User: The target is a nucleotidyltransferase domain-containing protein from Thermodesulfobacteriota.

Target sequence: MVSFEEVRRRLSPVWEAFPEVKFAYLFGSQASGQAGPLSDIDLAVYLEPYSHRRFLELYAACLRALKRDKMDLVVLNRAENLILLENIIREGKLLLERDRGARFEFEVETLHLALDFREMRRRILGR

Starting binder: MKEAYEKYYKQVRENLDDEEARVQFLVASLQLAVGEPLSEEEDKAVSSYLKGVFEEDPDISILAAVEKAGEFYLELLKANQ

In silico complex, binder last:
């Protein structure tokens, strides 16, 4: 099991090698503090510009830095699962914030979609 | 309420260090989520609560902060029954 602070520390050199990572979160069981020894590490990154080659290189660099042979790596600006994005933003812990404006705009967009979803749910379910 | 939301969105966008604008943006977001404006007393209480939230977690996400504000707001409604 690995703490948030240890993950942050190990990934610091990775961020230096990948300037296209504008911000990143640790999410899932590791972020909640409920991780066991066998829990996967869940990372979410905002990649701008995106390149599939750079994504694969980033994934490999993160595995080496974290000393893991498997992890989940979500690309925030390419993910289509709104519920996953909301959970990451809601419960994730910020690992890196290189571009505060980009993070603000992304979180506002996610909030806007969440507000629309909740208004729809409220209308359907009554009050 | 949409007008207040858009106003404070612009203020935060223009100065990300403007903590009062950020608090007011979150209050405006809460009002949209609940569908009604907060009373003057509720606004002050939620605003004060949010300032404490940001002090404890400066990196908290907008969505998480709005949800905490919503939980706090619901407790205010229960307390005023």
């Amino acid at each position: 099991m690995v703490s948030f602070e240890e993950v942050r520390r190990r990934l610091s050199p990775v961020w230096e090698a990948f300037p296209e990572v504008k911000f990143a979160y640790l999410f899932g069981s590791q972020a909640s503090g409920q991780a066991g020894p066998l829990s996967d590490i869940d990372l979410a990154v905002y990649l701008e510009p995106y390149s599939h080659r750079r994504f694969l290189e980033l994934y490999a660099a993160c595995l080496r830095a974290l000393k893991r042979d498997k992890m989940d790596l979500v690309v925030l600006n390419r993910a289509e699962n709104l519920i996953l994005l909301e959970n990451i933003i809601r419960e994730g812990k910020l690992l890196l914030e290189r571009d505060r404006g980009a993070r603000f705009e992304f979180e506002v967009e996610t909030l806007h979609l969440a507000l629309d979803f909740r208004e729809m749910r409220r209308r359907i379910l009554g009050r | 309420m949409k007008e207040a939301y858009e106003k404070y969105y612009k203020q935060v966008r223009e100065n990300l260090d403007d903590e009062e604008a950020r608090v007011q943006f979150l209050v405006a977001s809460l009002q949209l989520a609940v569908g009604e404006p907060l009373s003057e007393e509720e606004d002050k209480a939620v605003s004060s609560y949010l300032k404490g939230v940001f002090e404890e977690d400066p990196d908290i996400s907008i969505l998480a902060a709005v949800e905490k504000a919503g939980e706090f707001y619901l407790e205010l409604l229960k307390a005023n029954q």

Model: All structures and outcomes here are computed predictions, and none has been confirmed by experiment.

User: What does Ala33Thr + Ile62Trp + Leu63Ile do to the starting binder?

Model: Predicted binding is far weaker, so the start remains the incumbent. In the binder's fourth helix, Ile62 lay against target Phe104 and Glu107, and Leu63 against Glu86 and Arg90; Ala33, in the second helix, only grazed the target. The variant has no reliable pose. Tryptophan may be too bulky, but no single replacement can be blamed.

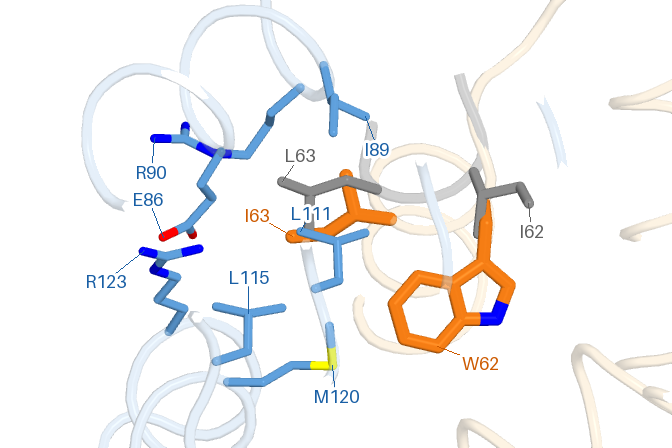
Ile62Trp and Leu63Ile near target Glu86, Ile89, Arg90 and Leu111, with old side chains gray, new ones orange and target residues blue. Throughout, dashed lines are the polar contacts of just the one model drawn; the description keeps to bonds found in a majority of the models.

User: What about Leu32Phe?

Model: Predicted affinity falls. Leu32, in the binder's second helix, had no consistent contact, whereas phenylalanine meets target Phe117. That added aromatic contact does not explain the loss.

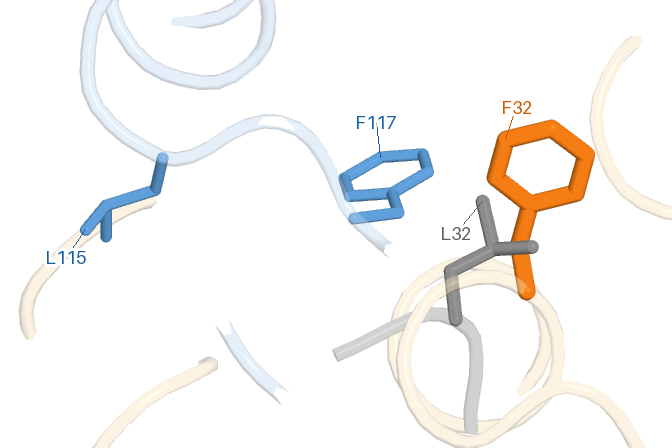
Leu32Phe with target Leu115 and Phe117.

User: And Ile62Val?

Model: This weakens predicted binding. Valine keeps the packing against target Phe104 and Glu107 and the backbone hydrogen bond to Glu107, while binder Val34 gains target Ile124. Being one carbon smaller, valine may fill the space less snugly.

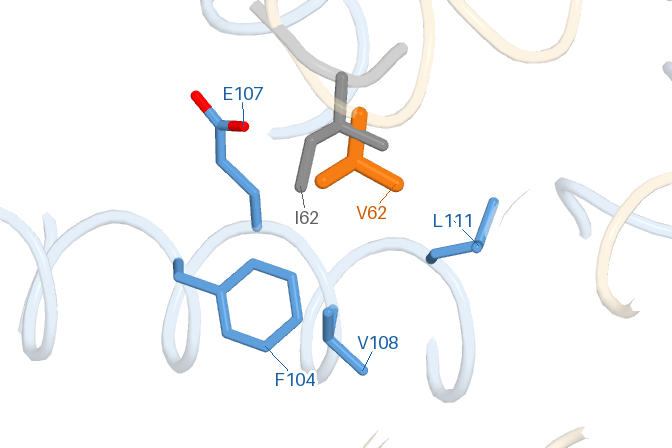
Ile62Val with target Phe104, Glu107, Val108 and Leu111.

User: How does Arg22Tyr + Glu67Gln fare?

Model: Predicted affinity rises, making this the incumbent. Arg22, in the binder's second helix, had no lasting partner, but tyrosine rests on target Phe104. In the fourth helix, Gln67 trades glutamate's salt bridge with target Arg90 for a hydrogen bond. Binder Ile62 also gains target Val108, and Leu63 gains Ile89 and Leu111. Fuller hydrophobic packing may be the reason, though the trial cannot separate the replacements.

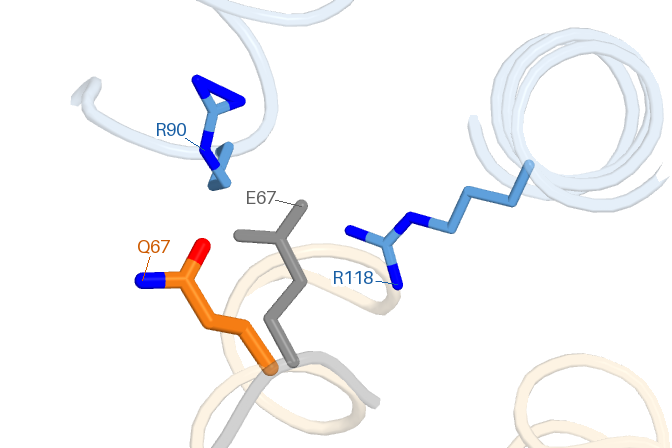
Glu67Gln with target Arg90 and Arg118.

User: What comes of Tyr9Thr + Leu16Ile?

Model: Predicted affinity is about level, and the incumbent stays. In the binder's first helix, threonine keeps target Phe104 but gives up tyrosine's packing on Glu105 and Val108 and its hydrogen bond to Glu105. In the following loop, Ile16 preserves leucine's contacts with target Arg100 and Phe104 and adds Gly101. Tyrosine's extra reach seems dispensable, unless the two changes offset each other.

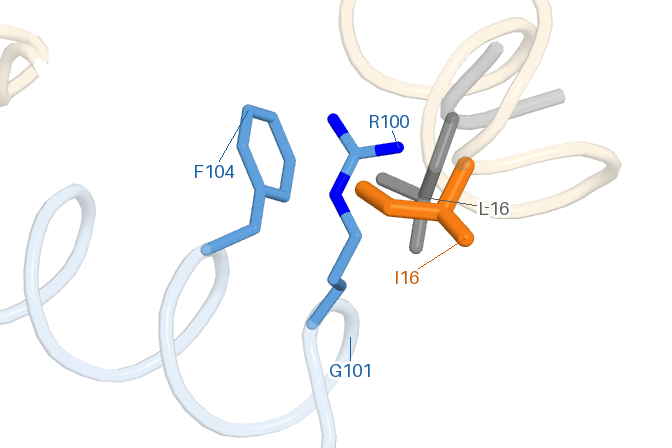
Leu16Ile with target Arg100, Gly101 and Phe104.

User: What does Ala33Lys do?

Model: Predicted binding is stronger, and Lys33 joins the incumbent. Alanine only brushed target Leu115. Lysine lies along target Leu111, Leu115 and Phe117 and hydrogen-bonds to the backbone of Leu111 and Ala114, while its own backbone bonds with that of Phe117 and Arg118. Binder Leu30 and Glu36 gain target Phe117 and Arg121, though a few contacts lapse elsewhere. Lysine probably suits this spot because its carbon chain covers hydrophobic surface while its amine reaches carbonyls where a target helix gives way to a loop.

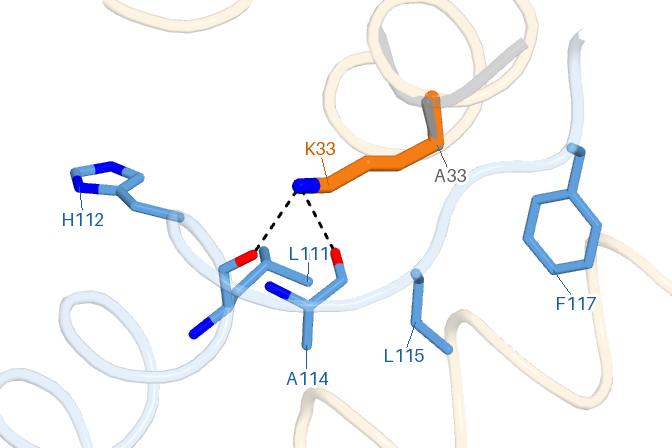
Ala33Lys with target Leu111, Ala114, Leu115 and Phe117, the old binder superimposed on the new pose.

User: And Glu36Trp + Asp59Ile + Lys78Val?

Model: Predicted affinity falls sharply. Binder loop residue 36 loses target Arg121, and fourth-helix residue 78 loses Ile124. Ile59, in another loop, keeps aspartate's contacts with target Leu94 and Arg103. Losing hold of the target's last helix may matter, as may removing negative charges near its arginines.

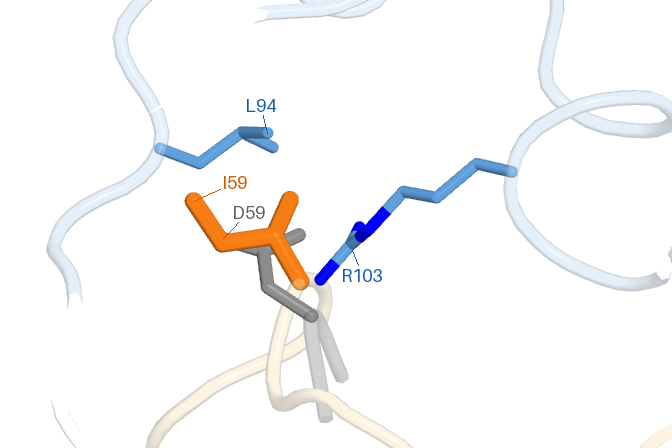
Asp59Ile with target Leu94 and Arg103.

User: What happens with Lys33Asn?

Model: Predicted binding is weaker. Asparagine hydrogen-bonds to target Arg118, but lysine's backbone bonds and its packing on Leu111, Leu115 and Phe117 disappear. A short polar side chain apparently cannot span this patch.

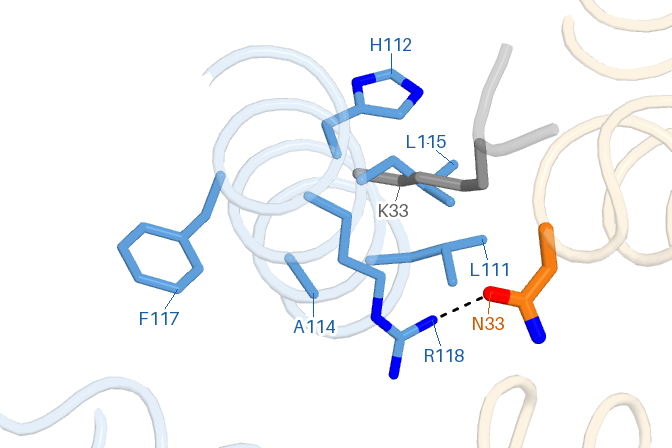
Lys33Asn with target Leu111, Leu115, Phe117 and Arg118.

User: How about Arg13Leu?

Model: Predicted affinity drops steeply. In the binder's first helix, leucine still touches target Phe104 and Glu105, but it cannot form arginine's salt bridge with Glu105. Farther away, binder Leu30 loses target Phe117 and Lys33 loses its bond to Leu111, suggesting that the charge pair helps position the whole binder.

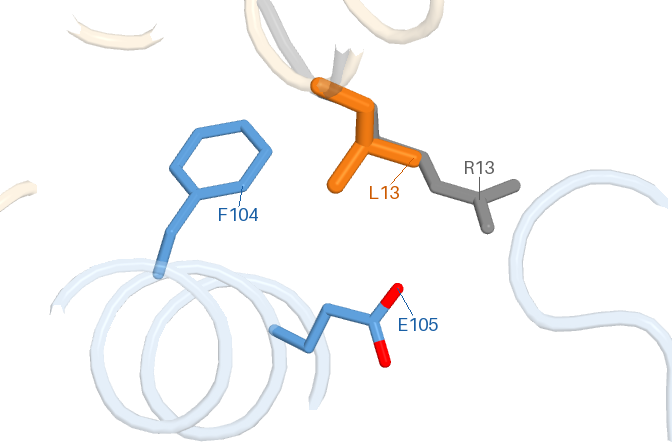
Arg13Leu with target Phe104 and Glu105, the old binder overlaid on the new pose.

User: What is the effect of Ser61Tyr?

Model: Predicted binding is much weaker. Serine, in the loop before the binder's fourth helix, touched target Ile89 and hydrogen-bonded to its backbone. Tyrosine exchanges that bond for others to the backbone of target Gly92, Lys93 and Leu94, and also reaches target Tyr25, Arg103 and Glu107. The wider contact does not account for the result; perhaps the ring crowds a site suited to a small residue.

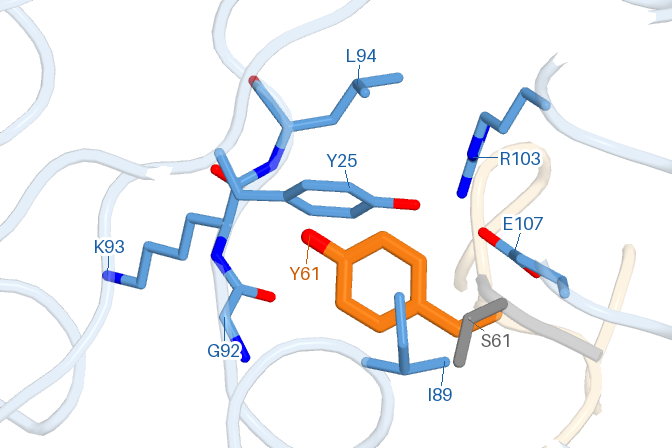
Ser61Tyr with target Tyr25, Ile89, Gly92, Leu94, Arg103 and Glu107.

User: And Met1Pro + Tyr9Leu + Phe54Arg?

Model: Predicted affinity rises, and all three enter the incumbent. Leu9 keeps target Phe104 while shedding tyrosine's contacts with Glu105 and Val108, and binder Ile62 regains Val108. Neither the binder's first residue nor position 54, in its third helix, holds a steady target contact before or after. The contacts offer no clear explanation, and the credit cannot be divided.

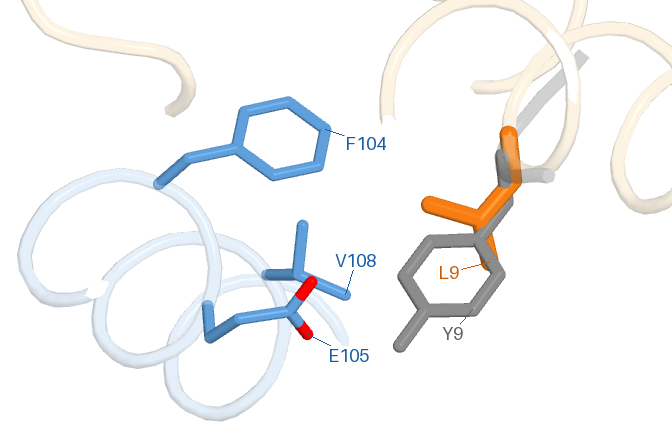
Tyr9Leu with target Phe104, Glu105 and Val108.

User: What does Glu36Gln + Ile62Gln give?

Model: A large fall in predicted affinity. Gln36 lets go of target Arg121, and Gln62 retains none of isoleucine's contacts with Phe104, Glu107, Val108 and Leu111. Binder Lys33 also loses target Leu111. A polar amide is probably a poor match for the largely hydrophobic surface facing position 62, although the lost charge at 36 could contribute.

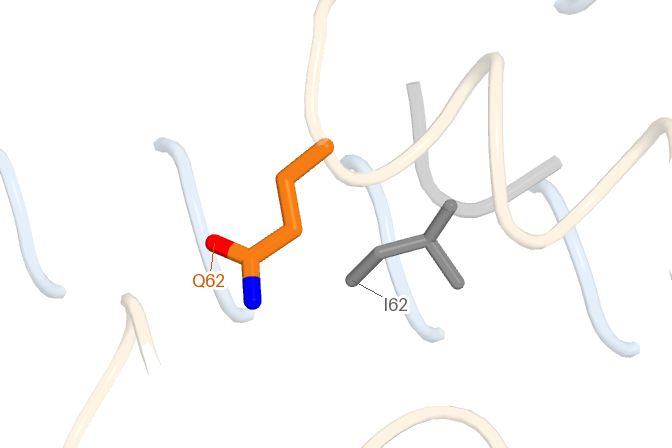
Ile62Gln, with the old binder superimposed on the new pose.

User: What about Tyr22Val?

Model: It makes predicted binding weaker. Valine no longer meets target Phe104, and binder Ile62 loses Val108, although binder Phe25 picks it up. This single replacement suggests that tyrosine's ring contributes by reaching Phe104.

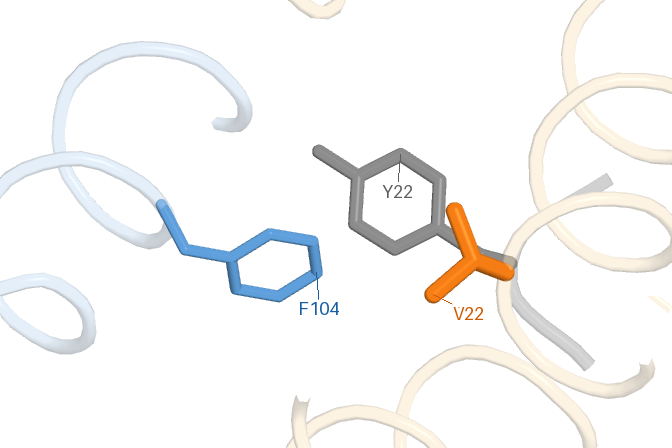
Tyr22Val with target Phe104.

User: How does Ser29Asp + Lys33Phe + Leu74Ala turn out?

Model: Predicted affinity falls. Second-helix residue 29 only skims target Leu111 in either form. Phe33 keeps lysine's hydrophobic partners and adds target Met120, but loses the hydrogen bonds. In the fourth helix, Leu74 covered target Met120, Arg121 and Ile124, whereas alanine just grazes Ile124. Either loss could be responsible, as could the new charge.

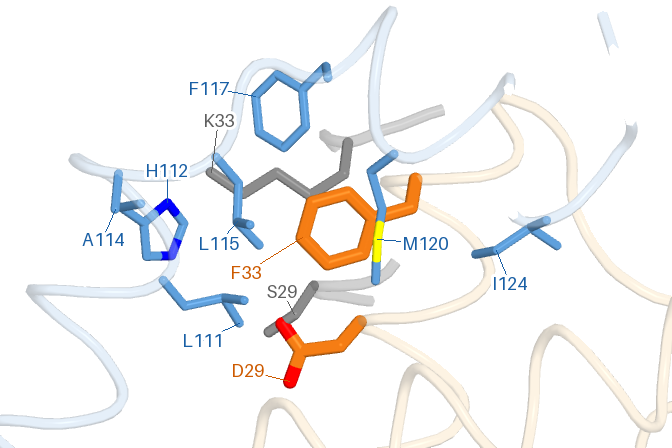
Lys33Phe and Ser29Asp with target Leu111, Leu115, Phe117 and Met120.

User: And Leu74Thr alone?

Model: Predicted binding is essentially unchanged, so the incumbent stands. Threonine loses leucine's packing on target Met120, Arg121 and Ile124, while binder Tyr5 and Leu32 gain target Leu111 and Leu115 and some other contacts lapse. Leucine therefore looks nonessential, which hints that the previous trial's loss arose at position 29 or 33.

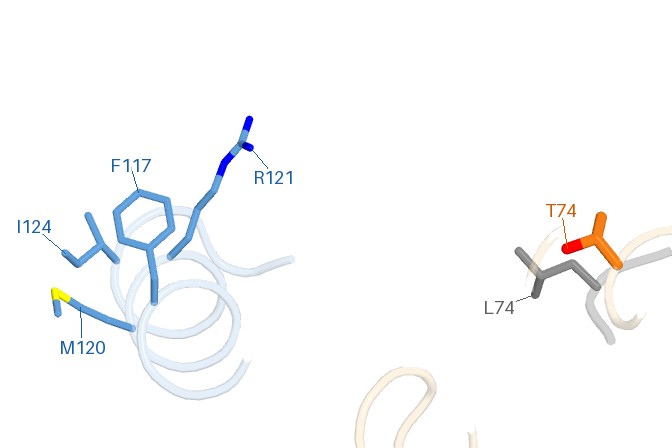
Leu74Thr with target Phe117, Met120, Arg121 and Ile124.

User: What follows from Leu16Asn + Asp59Glu + Leu77Tyr?

Model: Predicted binding is far weaker, and no dependable pose emerges. Binder Leu16 had rested on target Arg100 and Phe104, Asp59 on Leu94, and fourth-helix Leu77 on Arg121. Placing polar asparagine beside Phe104 is a plausible cause, but it is not tested alone.

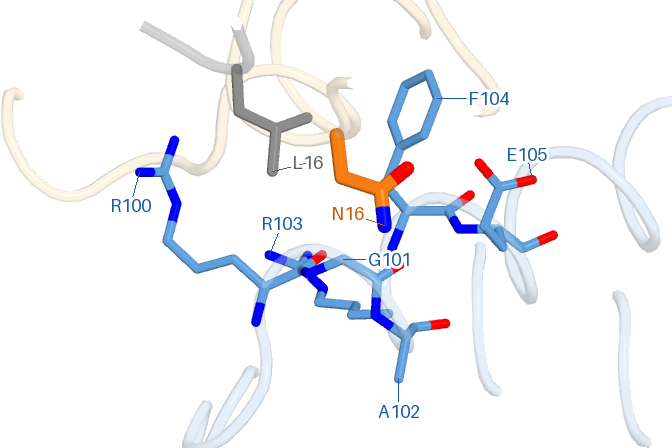
Leu16Asn near target Arg100, Gly101 and Phe104, the variant overlaid on the earlier design's pose.

User: What about Val34Leu + Leu63Arg + Val66Leu?

Model: Predicted affinity falls a long way. In the binder's second helix, Leu34 makes firmer contact than valine with target Phe117 and Arg118, but neighbouring Lys33 loses several interactions. In the fourth helix, Arg63 forms a salt bridge with target Glu86, yet sits near the like charge of Arg90 and gives up leucine's packing on Thr110, Leu111 and Ala114. Leu66 keeps target Leu111 but loses Leu115. Repulsion and poorer packing may together outweigh the new bridge.

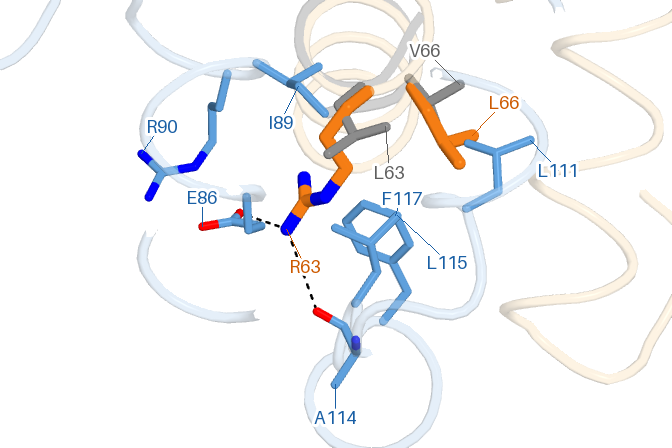
Leu63Arg and Val66Leu with target Glu86, Ile89, Arg90, Leu111 and Leu115.

User: And Ser29Arg + Gly35Glu + Gln81Trp?

Model: Predicted binding weakens greatly, with no trustworthy pose. Binder Ser29, loop residue Gly35 and terminal Gln81 had only brushed the target, at Leu111, Arg118 and Ile124 with Leu125, respectively. All become larger, so crowding is possible, but the old contacts cannot identify a cause.

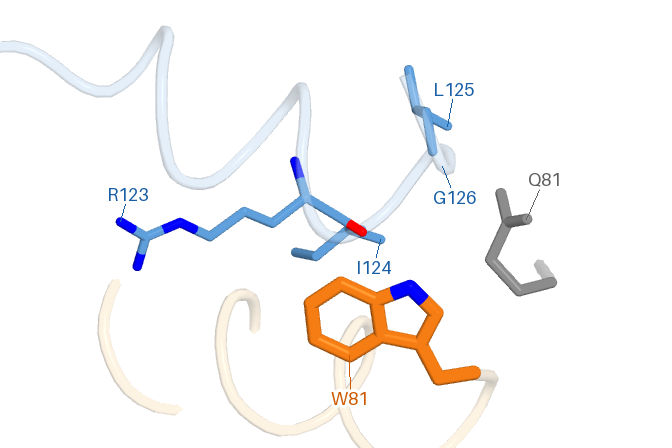
Gln81Trp near target Arg123, Ile124 and Leu125, the variant overlaid on the earlier design's pose.

User: Which design is best overall?

Model: The incumbent carrying Met1Pro + Tyr9Leu + Arg22Tyr + Ala33Lys + Phe54Arg + Glu67Gln. Its predicted binding is far stronger than the start's, and its interface is modelled with confidence.

Final binder: PKEAYEKYLKQVRENLDDEEAYVQFLVASLQLKVGEPLSEEEDKAVSSYLKGVREEDPDISILAAVQKAGEFYLELLKANQ

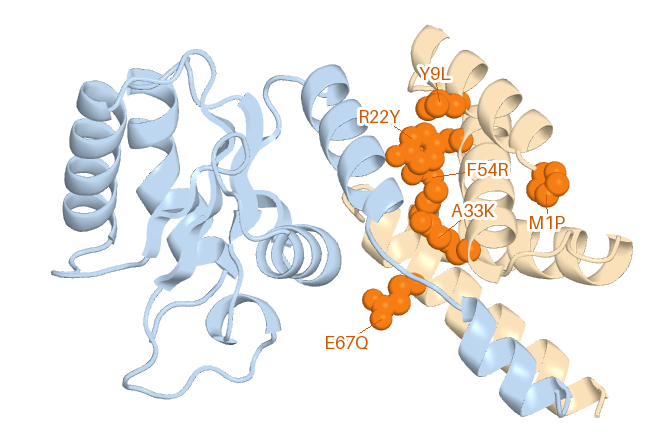
The final complex, with the target pale blue, the binder pale orange and side chains that differ from the start as orange spheres.

User: What does this target want from a binder?

Model: The predictions favor hydrophobic cover along the target helix bearing Phe104, Val108 and Leu111. Binder Leu9, Val12, Leu16, Tyr22, Phe25 and Ile62 gather around Phe104, with isoleucine preferred to valine at 62 and tyrosine to valine at 22. Binder Leu63 and Val66 extend the cover over target Leu111 and its neighbours.

They also favor well-placed polar groups: binder Arg13 pairing with target Glu105, a small Ser61 bonding to the backbone of Ile89, and a long Lys33 that both packs and bonds to the backbone at Leu111 and Ala114. Binder Asp17 and Gln67 meet target Arg100 and Arg90, though neither is tested alone. Positions 9 and 74 appear more tolerant.

The replacements to avoid are aromatic rings at binder positions 32 and 61, a short side chain at 33, and loss of the charge at 13. On the less certain evidence of combined replacements, the predictions also disfavor bulky or polar residues at 62, a positive charge at 63 beside target Arg90, and removal of binder Glu36.